A nanobody interface with a RelE/ParE family toxin

The target was a type II toxin-antitoxin system RelE/ParE family toxin from Actinomycetota: MNPTDVELHDEIEAWLSRLGQRDWDRVAVIIDRLATSGAAVRMPLSRSLGDGLFELRFTLRQTARRITYRFTKDGRIVLLTTFRKQRGNERHEVARAKRVAAQCAIEYP

The starting binder was a nanobody (VHH): QVQLQESGGGLVQPGGSLRLSCAASGFTFRRYFMSWVRQAPEKGLEWVSTISSKEWYIYYKDSVKGRFTVSRDNAKNTLYLQMNSLKPEDAAQYYCARVSILSEVRGVPDDILRGQGTQVTVSS

Modelled complex:
């Protein structure tokens, strides 16, 4: 496994830095699974959001957590945004993730 | 292949300072979290510090927090450890390591002992 295959956008790195140890341990395992499986990751862990955007789906402290990501042209994975899934917020969060992905694609085609 | 070369160790008195360096080659340094690990005689490997690829995420073992500062220069593919207020318990062989997975960030990475290490000795 190679962390070069997974890159952390600013939002994700900042969010990770605020996690306590137990939450960190849980989230790190999930991200490491994505890094290991790459494009082979499927439901229920990963869902396509269209336009090359994907989301990781997992529970953290009994709350549904999402991390959005994309693939670069050279096959790397870039983690982009994160949010807690709540009633009525998914549309807004997906739109935000698409905007971040577009900006990221300029820096990392 | 991944190569790491540690340097900057030496003999200092308690309370002294040293600056360690780790020259990296054979991989895209700027994309990896990097760690310092140490090993005292007849002891296991001990995690010291980790710095993220963009330097925003920095962790220290509690016993060195406030005394040690990890840093990196991604343009020079070099990792550093500034060690101040050195104590006898800091004496060890120091190694740098590439972090391969996030679960290793606050512990000893599996990909360790690539270089020779550099010896830090603290004596009166």
């Amino acid at each position: 496994m190679n962390p070069t295959d997974v890159e952390l956008h600013d939002e994700i790195e900042a969010w990770l830095s605020r996690l306590g140890q137990r939450d960190w341990d849980r989230v790190a395992v999930i991200i490491d699974r994505l890094a290991t499986s790459g494009a082979a990751v499927r439901m229920p862990l990963s869902r396509s959001l269209g336009d090359g955007l994907f989301e990781l789906r997992f529970t953290l402290r009994q709350t549904a957590r999402r991390i959005t990501y994309r693939f670069t042209k050279d096959g790397r994975i870039v983690l982009l945004t994160t949010f807690r899934k709540q009633r009525g917020n998914e549309r807004h969060e997906v739109a935000r993730a698409k905007r971040v992905a577009a900006q990221c694609a300029i820096e990392y085609p | 292949q991944v190569q790491l070369q540690e340097s900057g160790g030496g003999l200092v008195q308690p309370g002294g300072s040293l600056r360690l360096s780790c020259a990296a080659s054979g991989f895209t340094f700027r994309r990896y979290f990097m760690s310092w690990v140490r090993q005292a005689p007849e002891k296991g490997l001990e995690w010291v510090s980790t710095i993220s690829s963009k330097e925003w995420y920095i962790y220290y073992k509690d016993s060195v927090k406030g005394r040690f500062t990890v840093s990196r220069d991604n343009a020079k593919n070099t990792l550093y450890l500034q060690m101040n207020s050195l104590k006898p318990e800091d004496a060890a062989q120091y190694y740098c390591a590439r972090v391969s997975i996030l679960s290793e960030v606050r512990g000893v990475p599996d990909d360790i002992l690539r270089g020779q290490g550099t010896q830090v000795t603290v004596s009166s």

Residues are numbered sequentially along each chain, not by an antibody scheme. All structures and binding outcomes were computed, and none was measured.

The site combined the target's acidic helix residues D10, E13 and D32 with nonpolar surface from helical W24, A28 and I31 and strand residue L8. The binder's CDR1 loop lay against target T4, L8 and R76, CDR2 reached from target D10 to W24, and CDR3 covered the stretch from target L19 to D32. The starting design served as the first running best.

The first step, V99Y in CDR3, weakened predicted binding. Binder V99 had no steady target contact, and the tyrosine variant could not be placed reliably, so contacts did not explain the loss.

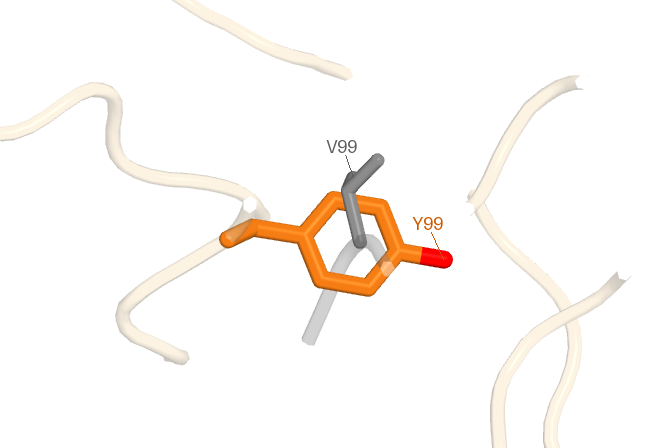
V99Y, with no target residue near enough to draw; close-ups show the old side chain in gray, the new one in orange and target residues in blue. Throughout, dashed lines are the polar contacts of just the one model drawn; the text counts only contacts that most of the models share.

W56K in CDR2 left predicted affinity about the same and was not kept. The tryptophan had rested on target D10 and E13, whereas lysine found no lasting partner despite its complementary charge. Binder S52 lost its hydrogen bond to target E13, and binder Y57 traded target W24 for E13.

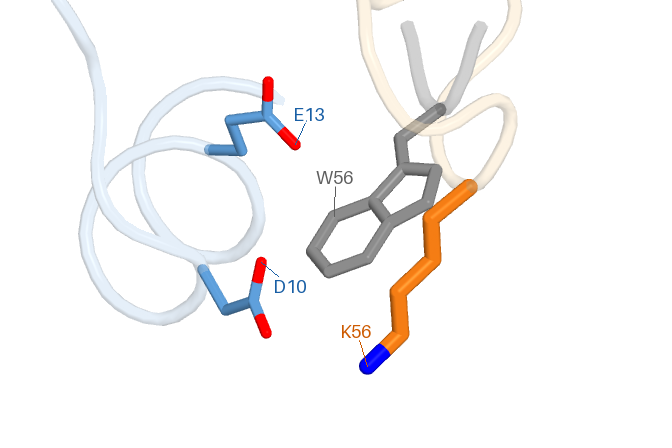
W56K beside target D10 and E13.

V105M in CDR3 was predicted to be tolerated, without gain. Both nonpolar side chains lay against target W24, although binder R106 stopped packing against target Q21 in the variant. Valine stayed.

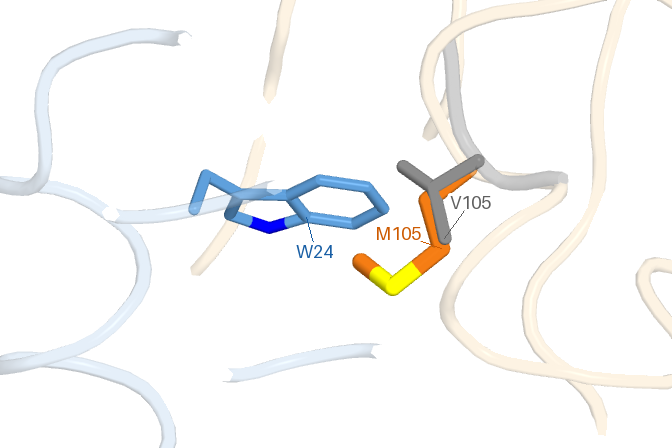
V105M beside target W24.

With R31S in CDR1, predicted affinity decreased. The arginine had touched target R76, bringing like charges together, yet removing that apparent repulsion left no dependable model of the complex. The long side chain may have contributed more than its charge cost.

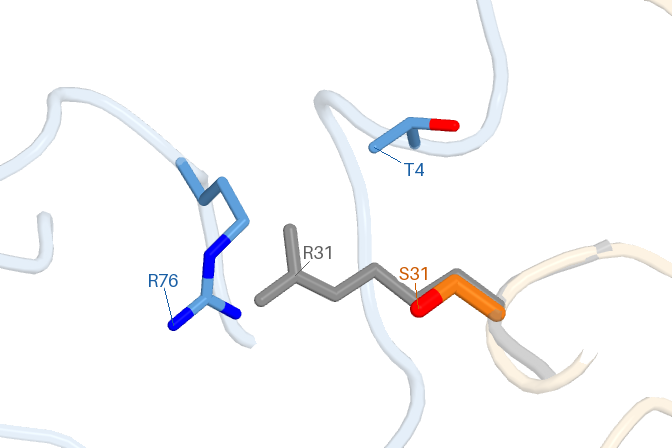
R31S laid onto the earlier design's pose, with target T4 and R76.

S53N in CDR2 and R106S in CDR3 together underperformed in silico. Binder S53 had only grazed target E13, while binder R106 had packed against target Q21 and W24 and hydrogen-bonded to Q21 and the L19 backbone. Serine lacks that reach, but the variant's placement was uncertain and neither swap was tested alone.

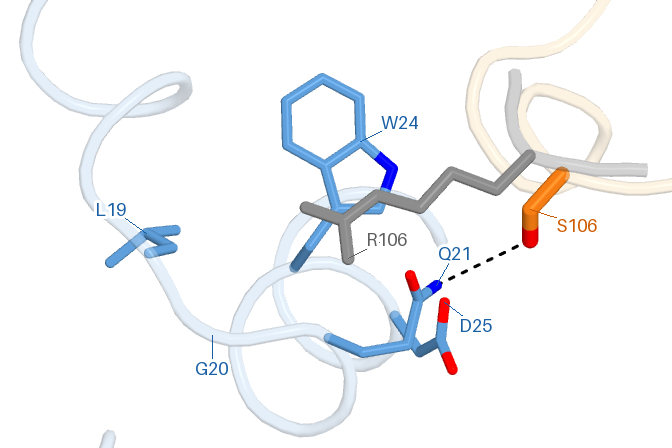
R106S with target L19, Q21 and W24.

The pair K54D in CDR2 and S103A in CDR3 was predicted to bind more weakly. Binder K54 had formed a salt bridge with target D10, and binder S103 had hydrogen-bonded to target D32. Aspartate reversed the charge and alanine removed the hydroxyl, so either could have contributed. No reliable binding orientation emerged.

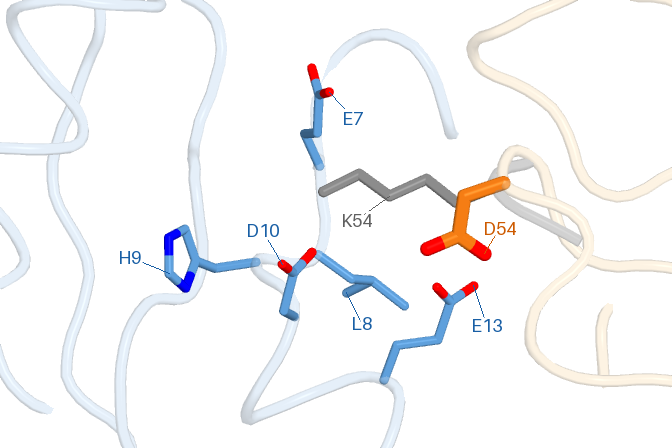
K54D laid onto the earlier design's pose, near target D10 and E13.

F33R in CDR1 was predicted to be damaging. The phenylalanine had rested on target L8, and the variant could not be positioned with confidence. A charged group probably suited this nonpolar surface poorly.

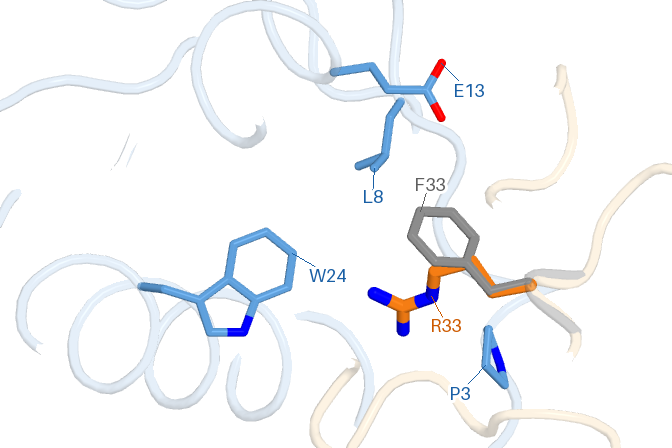
F33R laid onto the earlier design's pose, near target L8 and W24.

After L102D in CDR3, predicted binding was far weaker. The leucine had nestled against target A28 and I31, with its backbone hydrogen-bonded to target D32. The variant's pose was unresolved, but an aspartate here would presumably bury a charge against nonpolar groups and next to another acid.

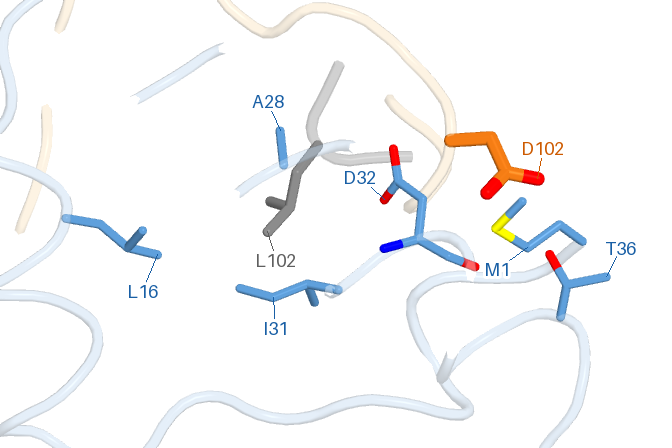
L102D laid onto the earlier design's pose, near target A28, I31 and D32.

With Y57I in CDR2, predicted affinity increased, and the variant became the running best. Tyrosine had touched target S17 and W24; isoleucine kept both and added target E13 and L16. Binder F33 now reached target W24 as well. The compact, branched hydrocarbon apparently fitted this helical surface more closely than the ring had.

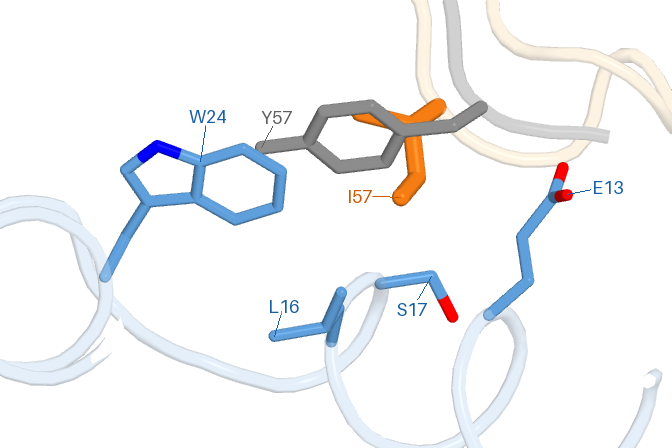
Y57I among target E13, L16, S17 and W24.

S52A in CDR2 weakened predicted binding. Serine had packed against target E13 and hydrogen-bonded to it, whereas alanine, with no hydroxyl to offer, only brushed it. The backbone hydrogen bond between binder W56 and target E13 also disappeared.

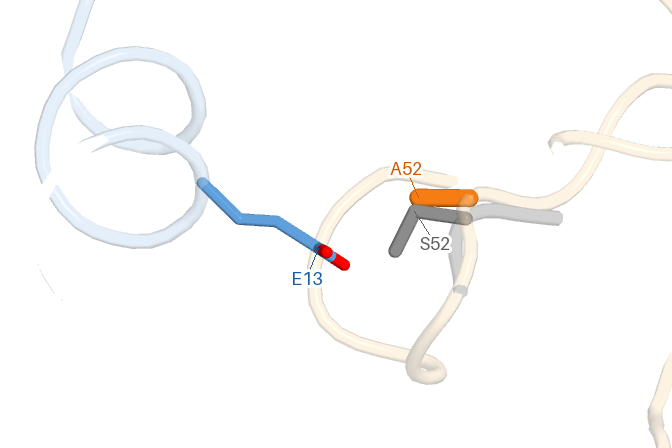
S52A beside target E13.

S100L in CDR3 outperformed the running best in silico and was carried forward with Y57I. Neither serine nor leucine touched the target consistently, so the contacts left the gain unexplained. An effect on the loop's own shape was one possibility.

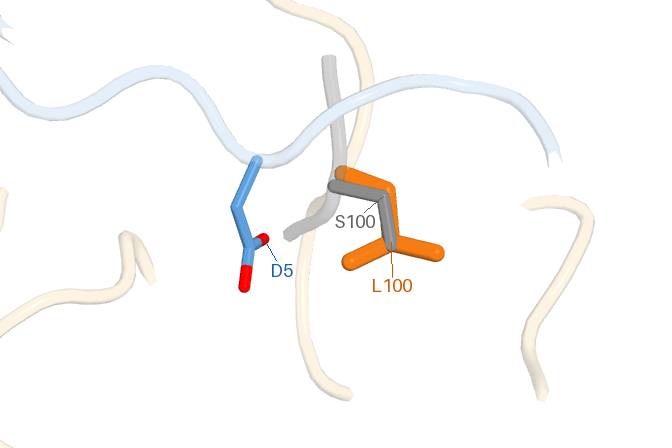
S100L with target D5.

S52A was tried again, now alongside binder L100, and predicted affinity decreased sharply. Alanine packed against target E13 but could not replace the serine's hydrogen bond. Binder E55 also lost its backbone hydrogen bond to E13, and binder K54 its packing against target D10. New contacts from binder T28 and R31 to target Y108, and a salt bridge from R31 to target E107, did not compensate. Both alanine steps pointed to the hydroxyl as the important feature.

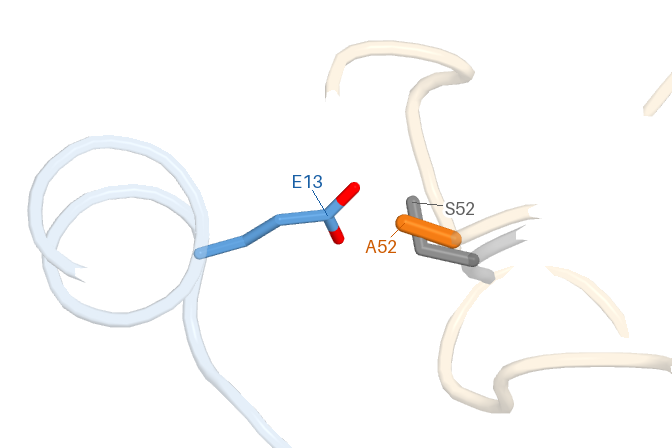
S52A in the L100 background, beside target E13.

The variant combining E55G in CDR2 and I101L in CDR3 was predicted to bind more tightly and became the running best. Binder E55 had made a backbone hydrogen bond to target E13, which glycine scarcely touched. Leucine kept the isoleucine's contact with target D32 but not with P3. Removing a negative charge near an acidic helix may have helped, although the two swaps' effects could not be separated.

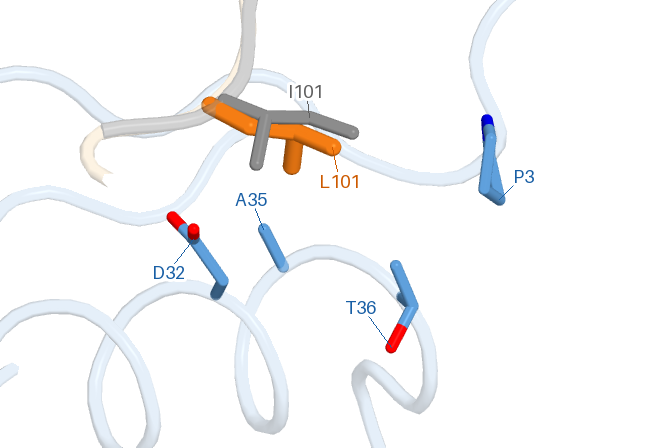
I101L with target P3, D32, A35 and T36.

I57Q in CDR2 was predicted to be severely damaging. Glutamine hydrogen-bonded to the backbone of target L16 and still touched S17, but gave up the isoleucine's packing against target E13, L16 and W24. Binder F33 also lost target W24. New hydrogen bonds, here and elsewhere, seemed a poor exchange for the nonpolar fit.

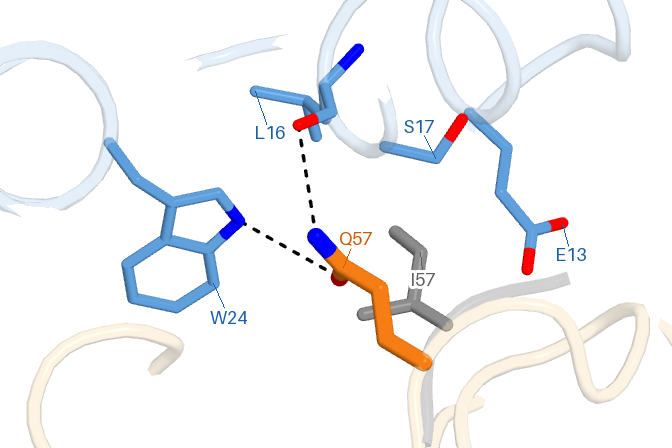
I57Q among target E13, L16, S17 and W24.

When R31Y in CDR1 was paired with I57R in CDR2, predicted binding was much weaker. Tyrosine packed against target E7, H9 and Y108 and hydrogen-bonded to Y108, but forfeited the salt bridge that binder R31 by then made with E7. Binder R57 touched target W24 and bonded to the L19 backbone, abandoning the packing against target E13, L16 and S17. That loss echoed I57Q, though the tyrosine's share was unknown.

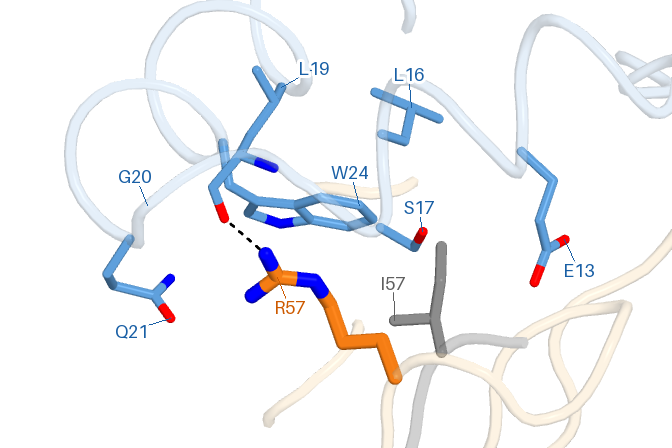
I57R with target E13, L16, S17, L19 and W24.

W56Y in CDR2 underperformed in silico. Tryptophan had covered target D10, E13 and A14, with a backbone hydrogen bond to E13, while the smaller ring only skimmed target E13 and S17. Since lysine had been tolerated earlier, the broad indole may have mattered more in this later interface.

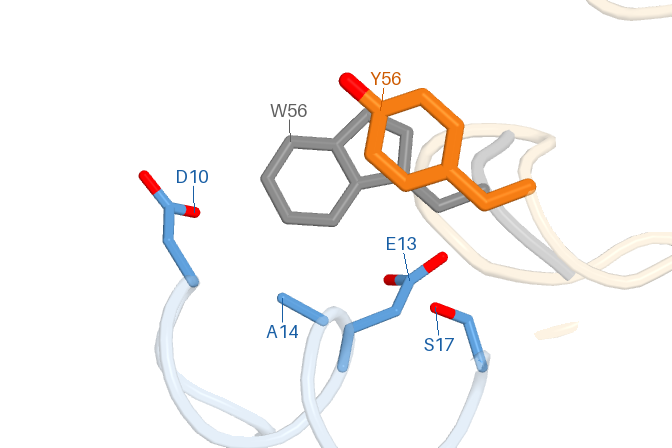
W56Y with target D10, E13, A14 and S17.

L102F in CDR3 left predicted binding essentially unchanged, and leucine was retained. Phenylalanine preserved the packing against target W24, A28 and I31 and the backbone hydrogen bonds to W24 and D32, and also reached target V6 and L8. Taken with L102D, this suggested that nonpolar character mattered more than added size.

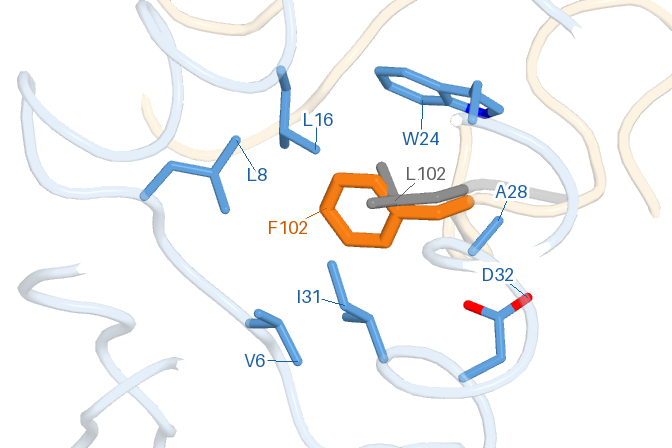
L102F with target V6, L8, W24, A28, I31 and D32.

L101W in CDR3 was predicted to be neutral and was not adopted. Leucine had touched target D32, and tryptophan extended to target P3 and T36 as well. The position apparently had room for bulk without rewarding it.

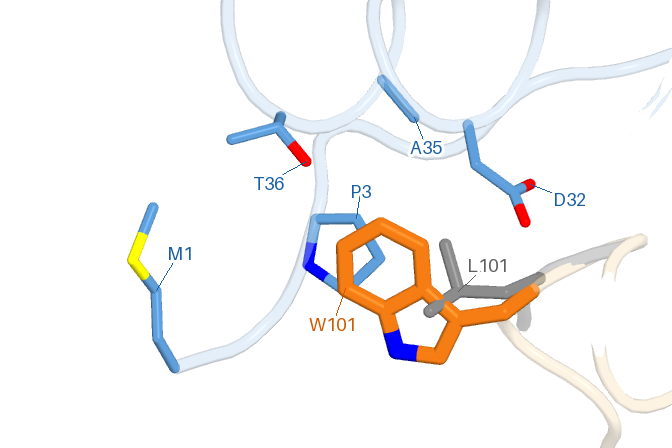
L101W with target P3, D32 and T36.

F33R was repeated on the current running best, and predicted affinity decreased greatly. Phenylalanine now bridged target L8 and W24, whereas arginine held only L8. Binder K54 and W56 lost their backbone hydrogen bonds to target E13, and new contacts from binder R106 to target Q21 and W24 did not make up the difference. As before, charge seemed ill suited to this nonpolar patch.

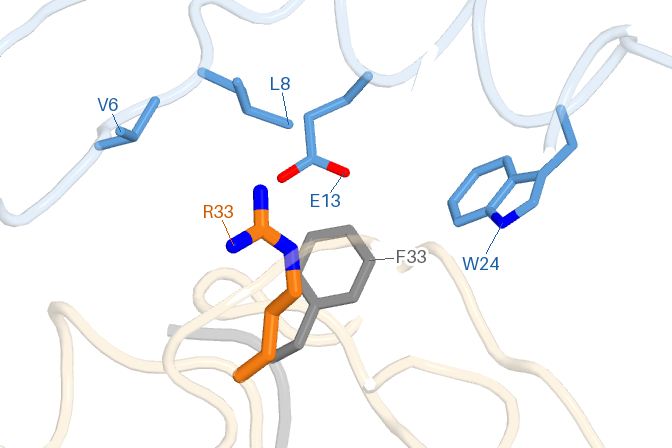
F33R with target V6, L8, E13 and W24.

The overall best design carried E55G, Y57I, S100L and I101L: QVQLQESGGGLVQPGGSLRLSCAASGFTFRRYFMSWVRQAPEKGLEWVSTISSKGWIIYYKDSVKGRFTVSRDNAKNTLYLQMNSLKPEDAAQYYCARVLLLSEVRGVPDDILRGQGTQVTVSS

It far outperformed the starting design in silico, and its interface was modelled with confidence.

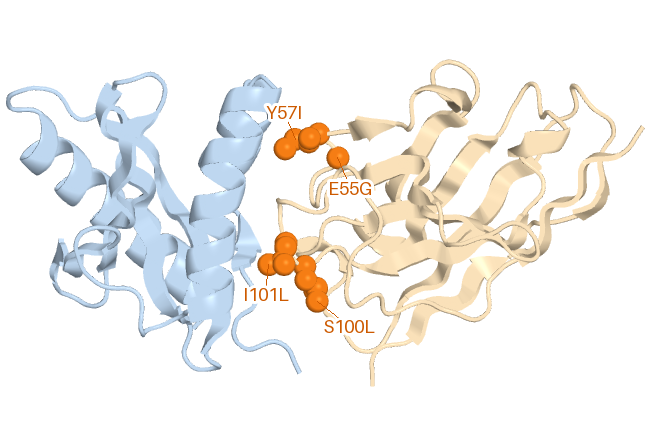
The final complex, with the target in pale blue, the binder in pale orange and side chains that differ from the start as orange spheres.

The predictions favored a nonpolar center over target L8, L16, W24, A28 and I31. On the binder, that meant phenylalanine at 33, compact isoleucine at 57, and leucine or phenylalanine at 102, with valine or methionine acceptable at 105. Around that center they favored polar partners for the target's acids, most clearly the hydroxyl of binder S52 for target E13. Binder K54 facing target D10, binder S103 facing target D32 and binder R106 beside target Q21 also appeared worth keeping, though each was tested only in a pair. In the later interface, tryptophan was preferred to tyrosine at binder 56. Binder L100, and G55 together with L101, were favored for reasons the contacts did not settle.

The predictions disfavored charged or amide side chains in the nonpolar center, loss of the binder's S52 hydroxyl, serine at binder 31 and tyrosine at binder 99. Larger rings at binder 101 and 102 touched more of the target but brought no predicted gain in affinity.